Engineer: The target is a MarR family transcriptional regulator from Actinomycetota.

Target sequence: MSESPPVEAVVHVAQFRAALRRFMRTSEQIARASGLTPQRYLLLLMIKGAADGSERSTVTELSERLQLAQSTVTELVRRAEEVGLVEREQSTEDGRVALLGLTTEGERRLAKSFTRLEPERAALREMLEHLDAETATA

Starting minibinder: SERREILRRRNRELHRVVREKLRRLRELRAAGASPEEIREARRAAEAAYDEALEKHAKYVEELGIDDEDPVVDEFVKIAARVMKEILSQ

Modelled complex:
Amino acid sequence: MSESPPVEAVVHVAQFRAALRRFMRTSEQIARASGLTPQRYLLLLMIKGAADGSERSTVTELSERLQLAQSTVTELVRRAEEVGLVEREQSTEDGRVALLGLTTEGERRLAKSFTRLEPERAALREMLEHLDAETATA
Amino acid sequence: SERREILRRRNRELHRVVREKLRRLRELRAAGASPEEIREARRAAEAAYDEALEKHAKYVEELGIDDEDPVVDEFVKIAARVMKEILSQ
């Protein structure tokens, strides 16, 4: 394969990657300012934003969504519990399965970070829409 | 390590500031102060707590301490307990 990709396509992908990097860095700074390490912010976000709307998750579900090993998620949860941000309850359907939810303080810190990040999410969304529009016209 | 000890010393000062605001809130509750006075003292304690969290995060960054270092949790754990009291009746 000796053919180079079109320069315009490469420029566009580079712009997207730069925007994504800026979003990730800004997200980490904003989370830390609200007392959340970057990984804790993501953990709380995934619990609160559980796909079924329950605001509850298992370690297995979190492992899949965060793309982290279950042992890594277990440790992250343990530390979040220890600092008062996450709590466990047993599933009413299967008493051996622990459901994870946010404490009041976990909710408060997540809400602060989430609100501060809205402009950054809007900026990233616009970049994605720009990428999709260019692909559709090609 | 020396960086962890520096952080712990700064954490003690952050806790002192928050504890002063919490002490005031406790005094007003014990005295049966007006709901307005209690709400003002609670908001002052919340503001001090939030400022302490922000300063703690800056200290961790300045000292080059990894977010995953357990020493980071030493302050955050106590702070979460304090906020629970601040928000109680």

All structures and outcomes here are predictions, with no experiment to confirm them. What does A57Q/E68D do for the binder?

Analyst: The modelled interaction gets stronger, and both mutations carry forward. In helix 2, A57 rests against target R32, while the longer glutamine also reaches G35 and L36. In the binder's loop, D68 keeps the backbone hydrogen bond to target R79 but loses the salt bridge. The wider packing may outweigh that loss, though neither mutation is tested alone.

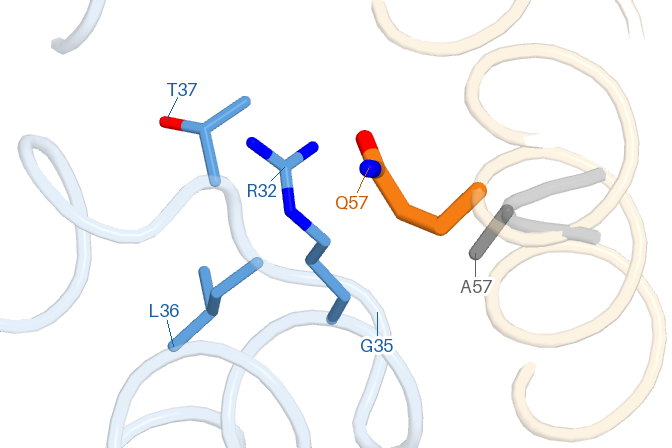
A57Q, with the old side chain gray, the new one orange, and target R32, G35, L36 and T37 blue. Here and below, any dashes link polar atoms that lie close in one sampled model; a bond that most other predictions lack is treated as absent in the text.

Engineer: What about E54D, in helix 2?

Analyst: It ranks worse, so E54 stays. Both acids lie against target A33 and S34 and pair with K112. Aspartate trades a salt bridge to target R116 for one to R109 and hydrogen-bonds to the G35 backbone. However, binder D50 loses its bridge to target K112, so the shorter side chain may disturb how neighboring acids share their partners.

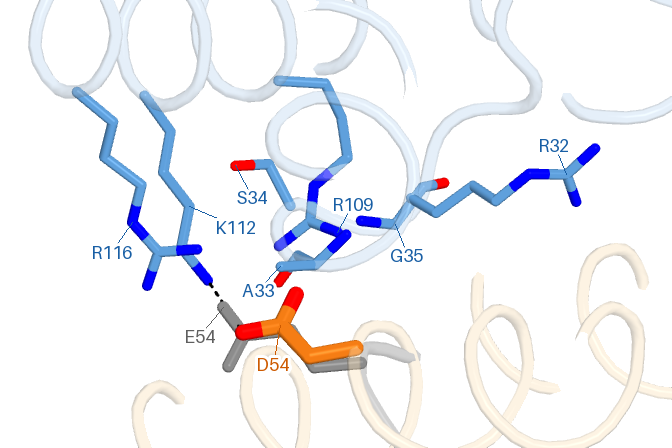
E54D beside target A33, S34, G35, R109, K112 and R116.

Engineer: How does D68H fare in the loop?

Analyst: Predicted binding is far weaker. D68 makes a backbone hydrogen bond to target R79, and with histidine the binder has no reliable placement. Histidine has the same backbone, so the acid's charge or its influence on loop shape probably matters.

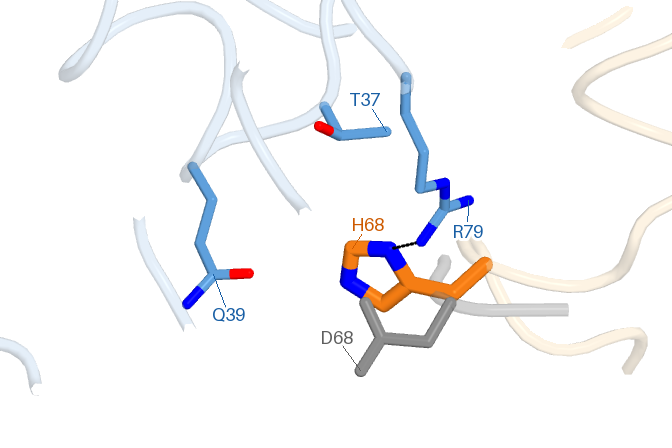
D68H near target T37, Q39 and R79.

Engineer: And D73W/V76A, both in helix 3?

Analyst: That variant is a much poorer predicted binder. D73 forms salt bridges with target R40 and R79, and both original residues touch target V83. The new arrangement is uncertain. Tryptophan replaces charge with bulk and alanine offers less packing surface, and either could be responsible.

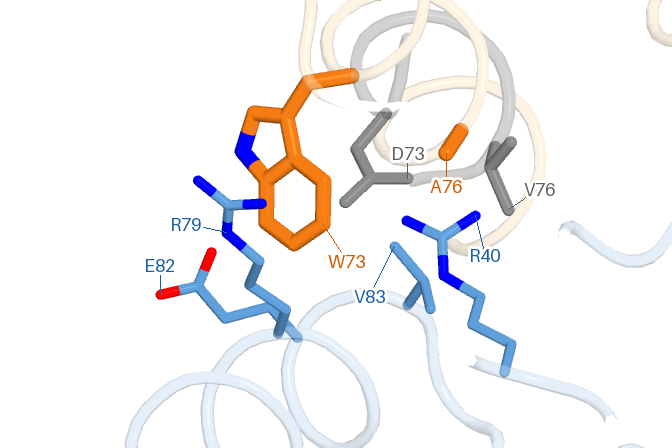
D73W/V76A with target R40, R79, E82 and V83.

Engineer: What happens with N11D, in helix 1?

Analyst: It ranks better, making N11D/A57Q/E68D the best design so far. Neither asparagine nor aspartate here has a lasting contact with the target, although binder Q57 gains a hydrogen bond to target R32. Extra negative charge might suit this arginine-rich site, but no direct contact at position 11 explains the gain.

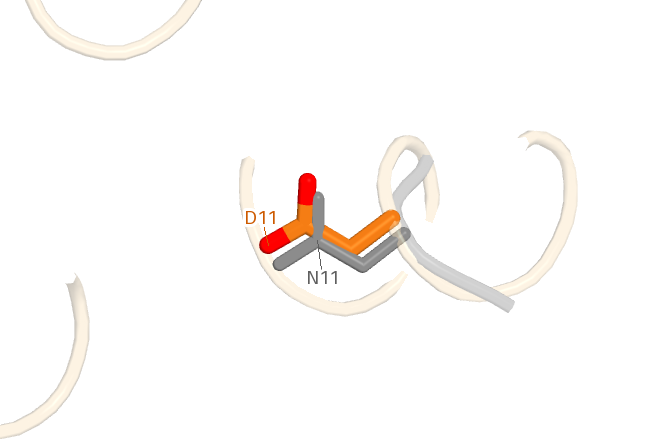
N11D, with no target residue near enough to show.

Engineer: What does L53Q/D73N do?

Analyst: The modelled interaction gets far weaker. In helix 2, L53 lies against target R109, while binder D73 pairs with target R40 and R79. The variant's position is too uncertain to assign contacts. Asparagine keeps aspartate's size without its charge, and glutamine makes a hydrophobic contact polar, so there are plausible costs at both positions.

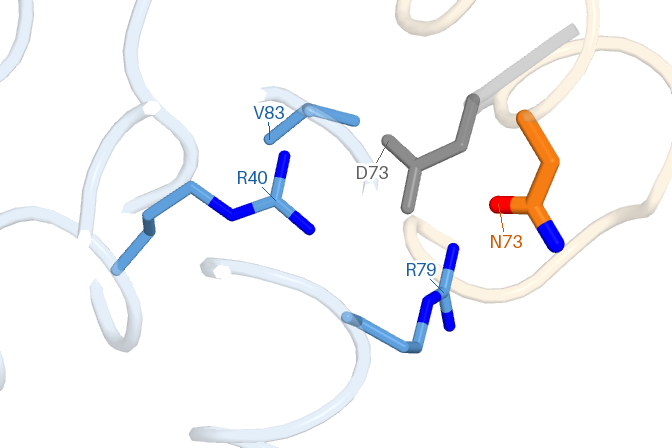
D73N with target R40, R79 and V83, the variant overlaid on the earlier design's pose.

Engineer: How about D50E/D67V?

Analyst: It ranks far worse. D50, in helix 2, forms salt bridges with target R108, R109 and K112. In the loop, D67 pairs with target R32, touches T37 and makes a backbone hydrogen bond to R79. No dependable binding mode emerges after the change. Valine cannot form a salt bridge, and glutamate may put its charge too far out, but their effects cannot be separated.

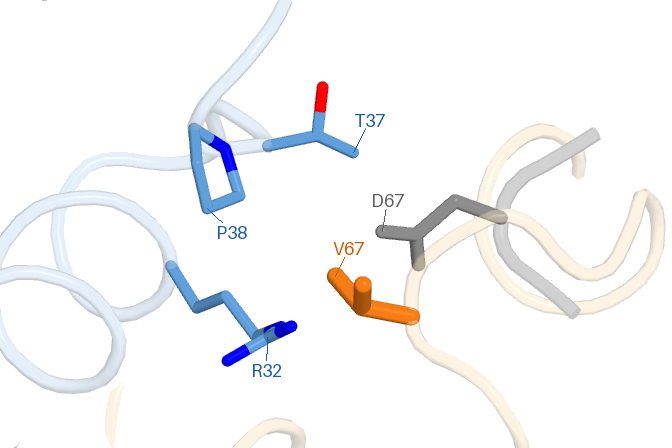
D67V near target R32, T37 and P38.

Engineer: Where does A47E/V76Q land?

Analyst: About level with the best design so far, so it is not kept. Position 47, in helix 2, makes no consistent contact either way. Q76 preserves valine's packing against target V83 and adds hydrogen bonds to the G35 backbone and R109. Binder Y49 also bonds to target R109, but binder D50 loses its bridge to that arginine and binder E54 leaves target S34. The gains and losses may cancel.

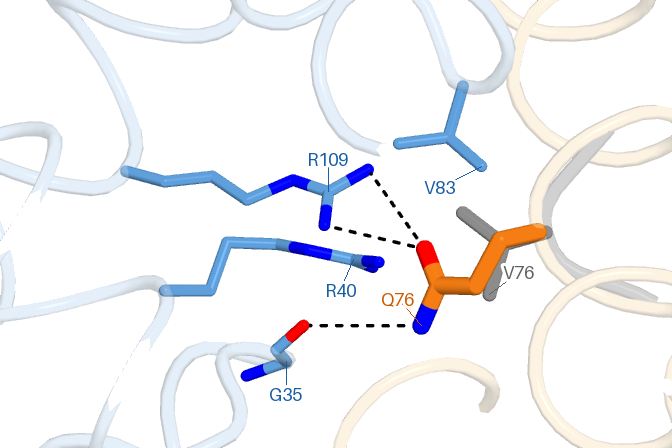
V76Q among target G35, R40, V83 and R109.

Engineer: And H15Y/A47E?

Analyst: Predicted binding is essentially unchanged, and neither mutation carries forward. Position 15 in helix 1, like position 47, has no stable target contact before or after, which fits the outcome. A salt bridge from binder D68 to target R79, present in the best design so far, disappears at no evident cost.

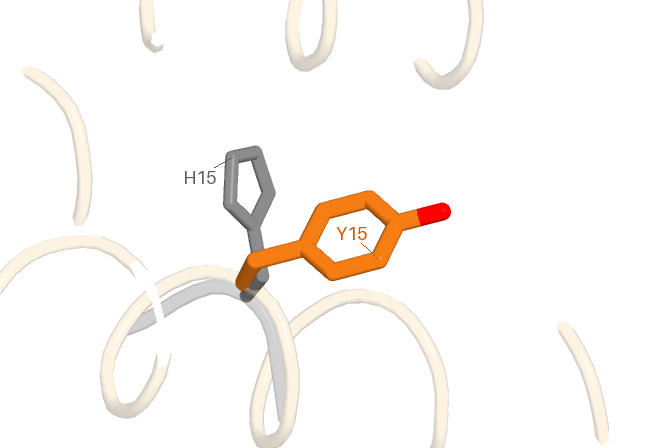
H15Y, with no target residue within drawing range.

Engineer: What comes of E61D/M83R?

Analyst: A far poorer predicted binder. E61 in helix 2 leans on target R32, and M83 in helix 3 only grazes target E105 and R108. The variant cannot be placed with confidence. Aspartate shortens the reach toward R32, and arginine brings positive charge near R108, so either might be unfavorable.

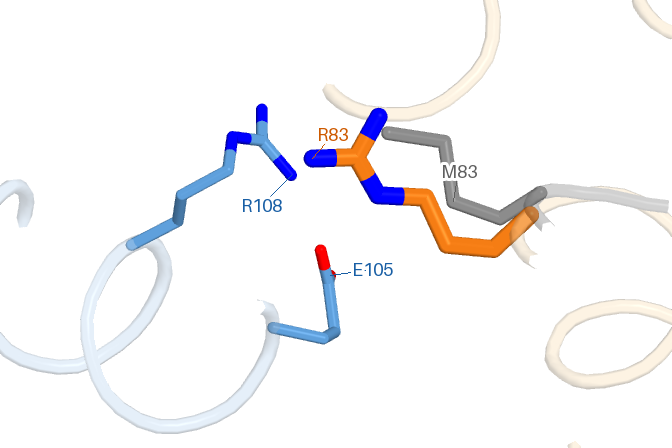
M83R with target E105 and R108, the variant overlaid on the earlier design's pose.

Engineer: What about P70E/V76Q, in helix 3?

Analyst: It ranks about the same and is not adopted. P70 just brushes target R79, whereas E70 pairs with target R78 but sits near the like charges of E75 and E82. Q76 keeps the contact with target V83 and hydrogen-bonds to R109, which again gains binder Y49 as a partner and loses binder D50. Binder E61 adds a salt bridge to target R32. Repulsion and lost contacts may offset the new attractions.

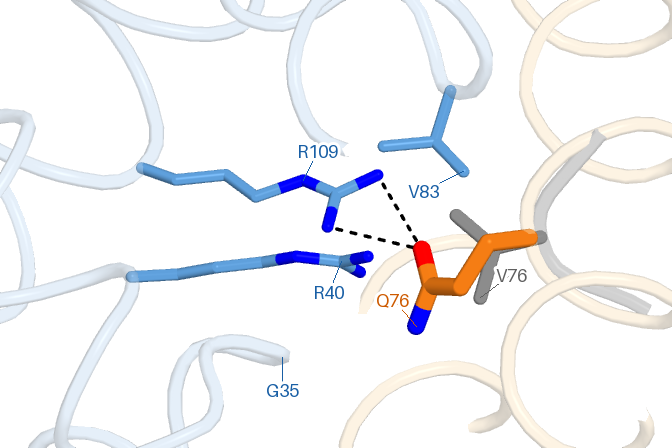
V76Q beside target G35, R40, V83 and R109.

Engineer: How does Y49F/D50K compare, in helix 2?

Analyst: Predicted binding is much weaker. Y49 packs against and hydrogen-bonds to target E105, and phenylalanine lacks the hydroxyl for that bond. D50 pairs with target R108, R109 and K112, which lysine would be expected to repel. The variant has no trustworthy pose, so both explanations are inferences.

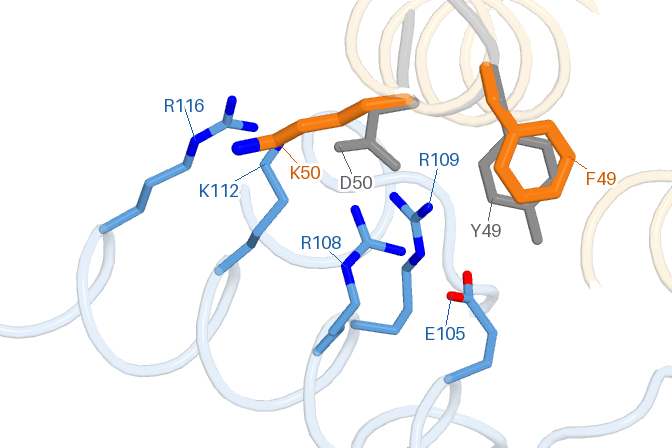
Y49F/D50K with target E105, R108, R109 and K112, the variant overlaid on the earlier design's pose.

Engineer: And V76Q/K84P, in helix 3?

Analyst: This is a better predicted binder, and both mutations join the best design so far. Q76 retains valine's contact with target V83 and adds hydrogen bonds to the G35 backbone and R109. That arginine once more exchanges binder D50 for Y49, and binder M83 now settles against target E105. Neither K84 nor P84 steadily touches the target.

The other V76Q variants rank level, which suggests that K84P contributes, though it is never tested alone. Proline removes a positive charge and may bend the helix beside M83.

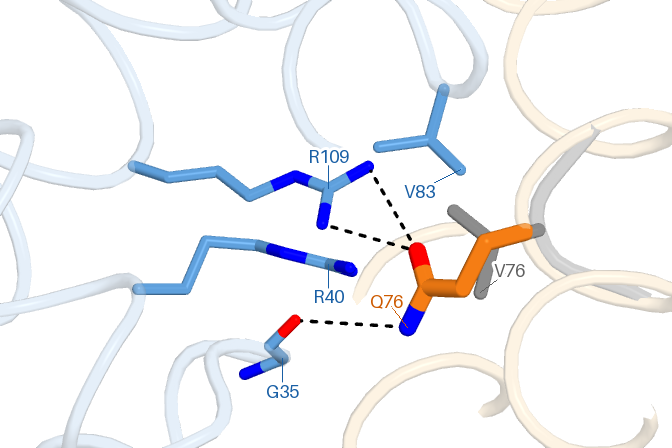
V76Q with target G35, R40, V83 and R109.

Engineer: What does E46Q/E54F do in helix 2?

Analyst: It ranks far worse. E46 forms a salt bridge with target R108, whereas Q46 merely rests against it, and binder M83 loses its contact with that arginine. F54 touches target A33 just as E54 does. Removing acids beside a basic patch is a likely cause, with the ring finding no new partner to compensate.

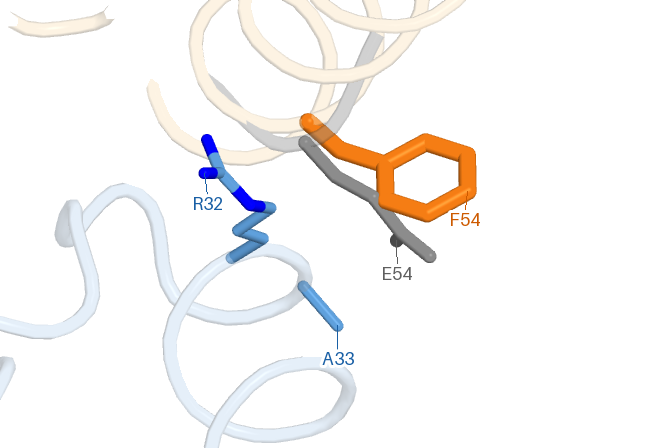
E54F next to target R32 and A33.

Engineer: How about L53F/D67H?

Analyst: The modelled interaction gets much weaker. F53 keeps leucine's contact with target R109 and also reaches G35. H67 only lies against target R32, giving up aspartate's salt bridge there, its T37 contact and its backbone bond to R79. Binder Q57 and D69 also lose hydrogen bonds to target R32 and R79, respectively. New contacts, including a bridge from binder E54 to target R116, apparently cannot make up for the loosened loop, though F53 may share the blame.

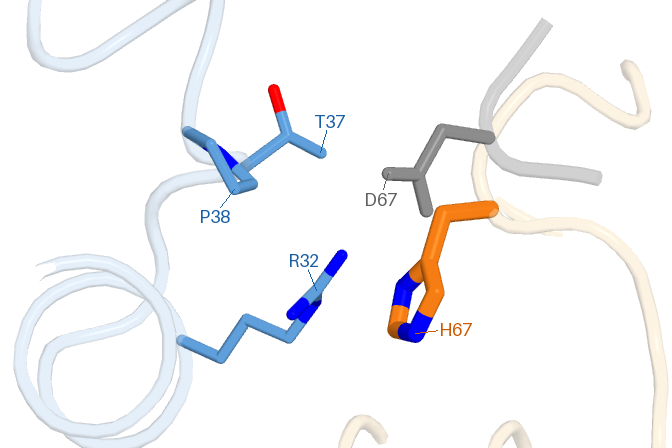
D67H near target R32, T37 and P38.

Engineer: What is the result for Y49K/A80I?

Analyst: Far weaker predicted binding. Y49 hydrogen-bonds to target E105 and R109, and A80 in helix 3 sits against target V83. The variant's contacts cannot be read reliably. Lysine replaces the ring with a positive charge near R109, while isoleucine may be too large for alanine's space.

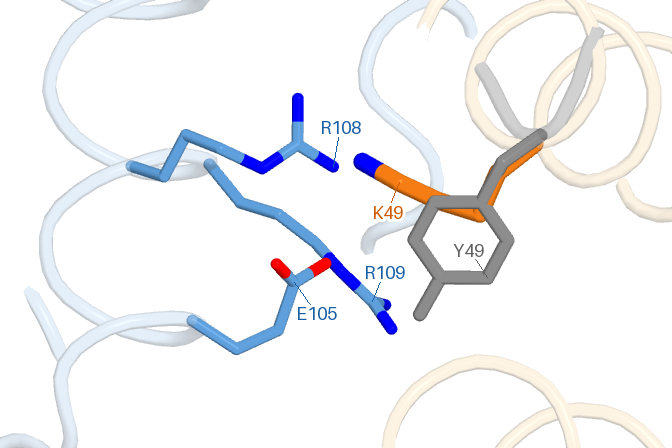
Y49K with target E105, R108 and R109, the variant overlaid on the earlier design's pose.

Engineer: And D73E/K77N, in helix 3?

Analyst: That variant ranks much worse. D73 pairs with target R40 and R79, and K77 with target E82, but the mutated binder finds no convincing placement. Glutamate keeps the charge yet may overshoot the arginines, and asparagine cannot form lysine's salt bridge. Either could account for the drop.

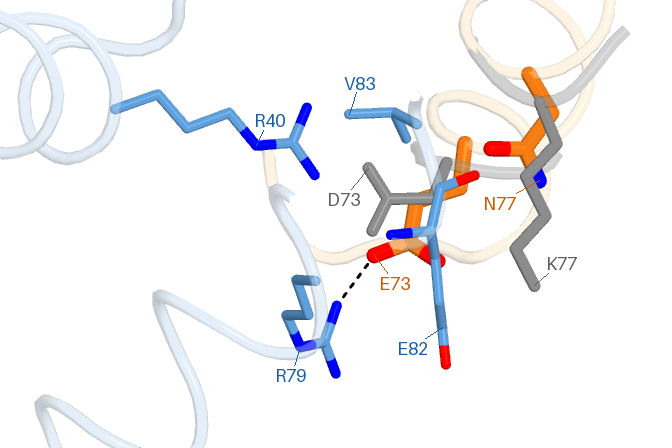
D73E/K77N with target R40, R79, E82 and V83.

Engineer: Which design is best overall?

Analyst: N11D/A57Q/E68D/V76Q/K84P, which ranks far better than the start and has a confidently predicted interface.

Final sequence: SERREILRRRDRELHRVVREKLRRLRELRAAGASPEEIREARRAAEAAYDEALEKHQKYVEELGIDDDDPVVDEFQKIAARVMPEILSQ

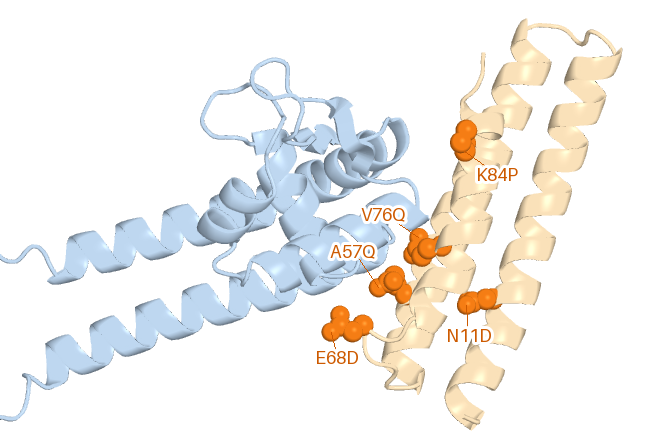
The final complex, with the target pale blue, the binder pale orange and side chains that differ from the start as orange spheres.

Engineer: What does this target want from a binder?

Analyst: The predictions favor acids placed against its basic side chains. In binder helix 2, E46 and D50 meet target R108, with D50 also reaching K112. Binder E61 and D67 pair with target R32, binder D68 with target R79, and binder D73 with target R40 and R79. Length can matter as well as charge, since glutamate is preferred to aspartate at position 54.

Around those acids, the favored design uses side chains that both pack and hydrogen-bond: Y49 at target E105 and R109, Q57 at target R32 and G35, and Q76 at target G35, V83 and R109, although Q76 comes with a gain only alongside P84. Binder L53, A80 and M83 supply nonpolar packing, and K77 complements target E82. Positions without direct contacts, such as 11, can count too.

The predictions argue against histidine at 68 and, more broadly, against removing interface acids, adding positive charge near target R108 and R109, or putting bulkier residues at binder positions 53, 73 and 80. Those broader cautions rest largely on paired mutations, so they are firmer as a pattern than for any single position.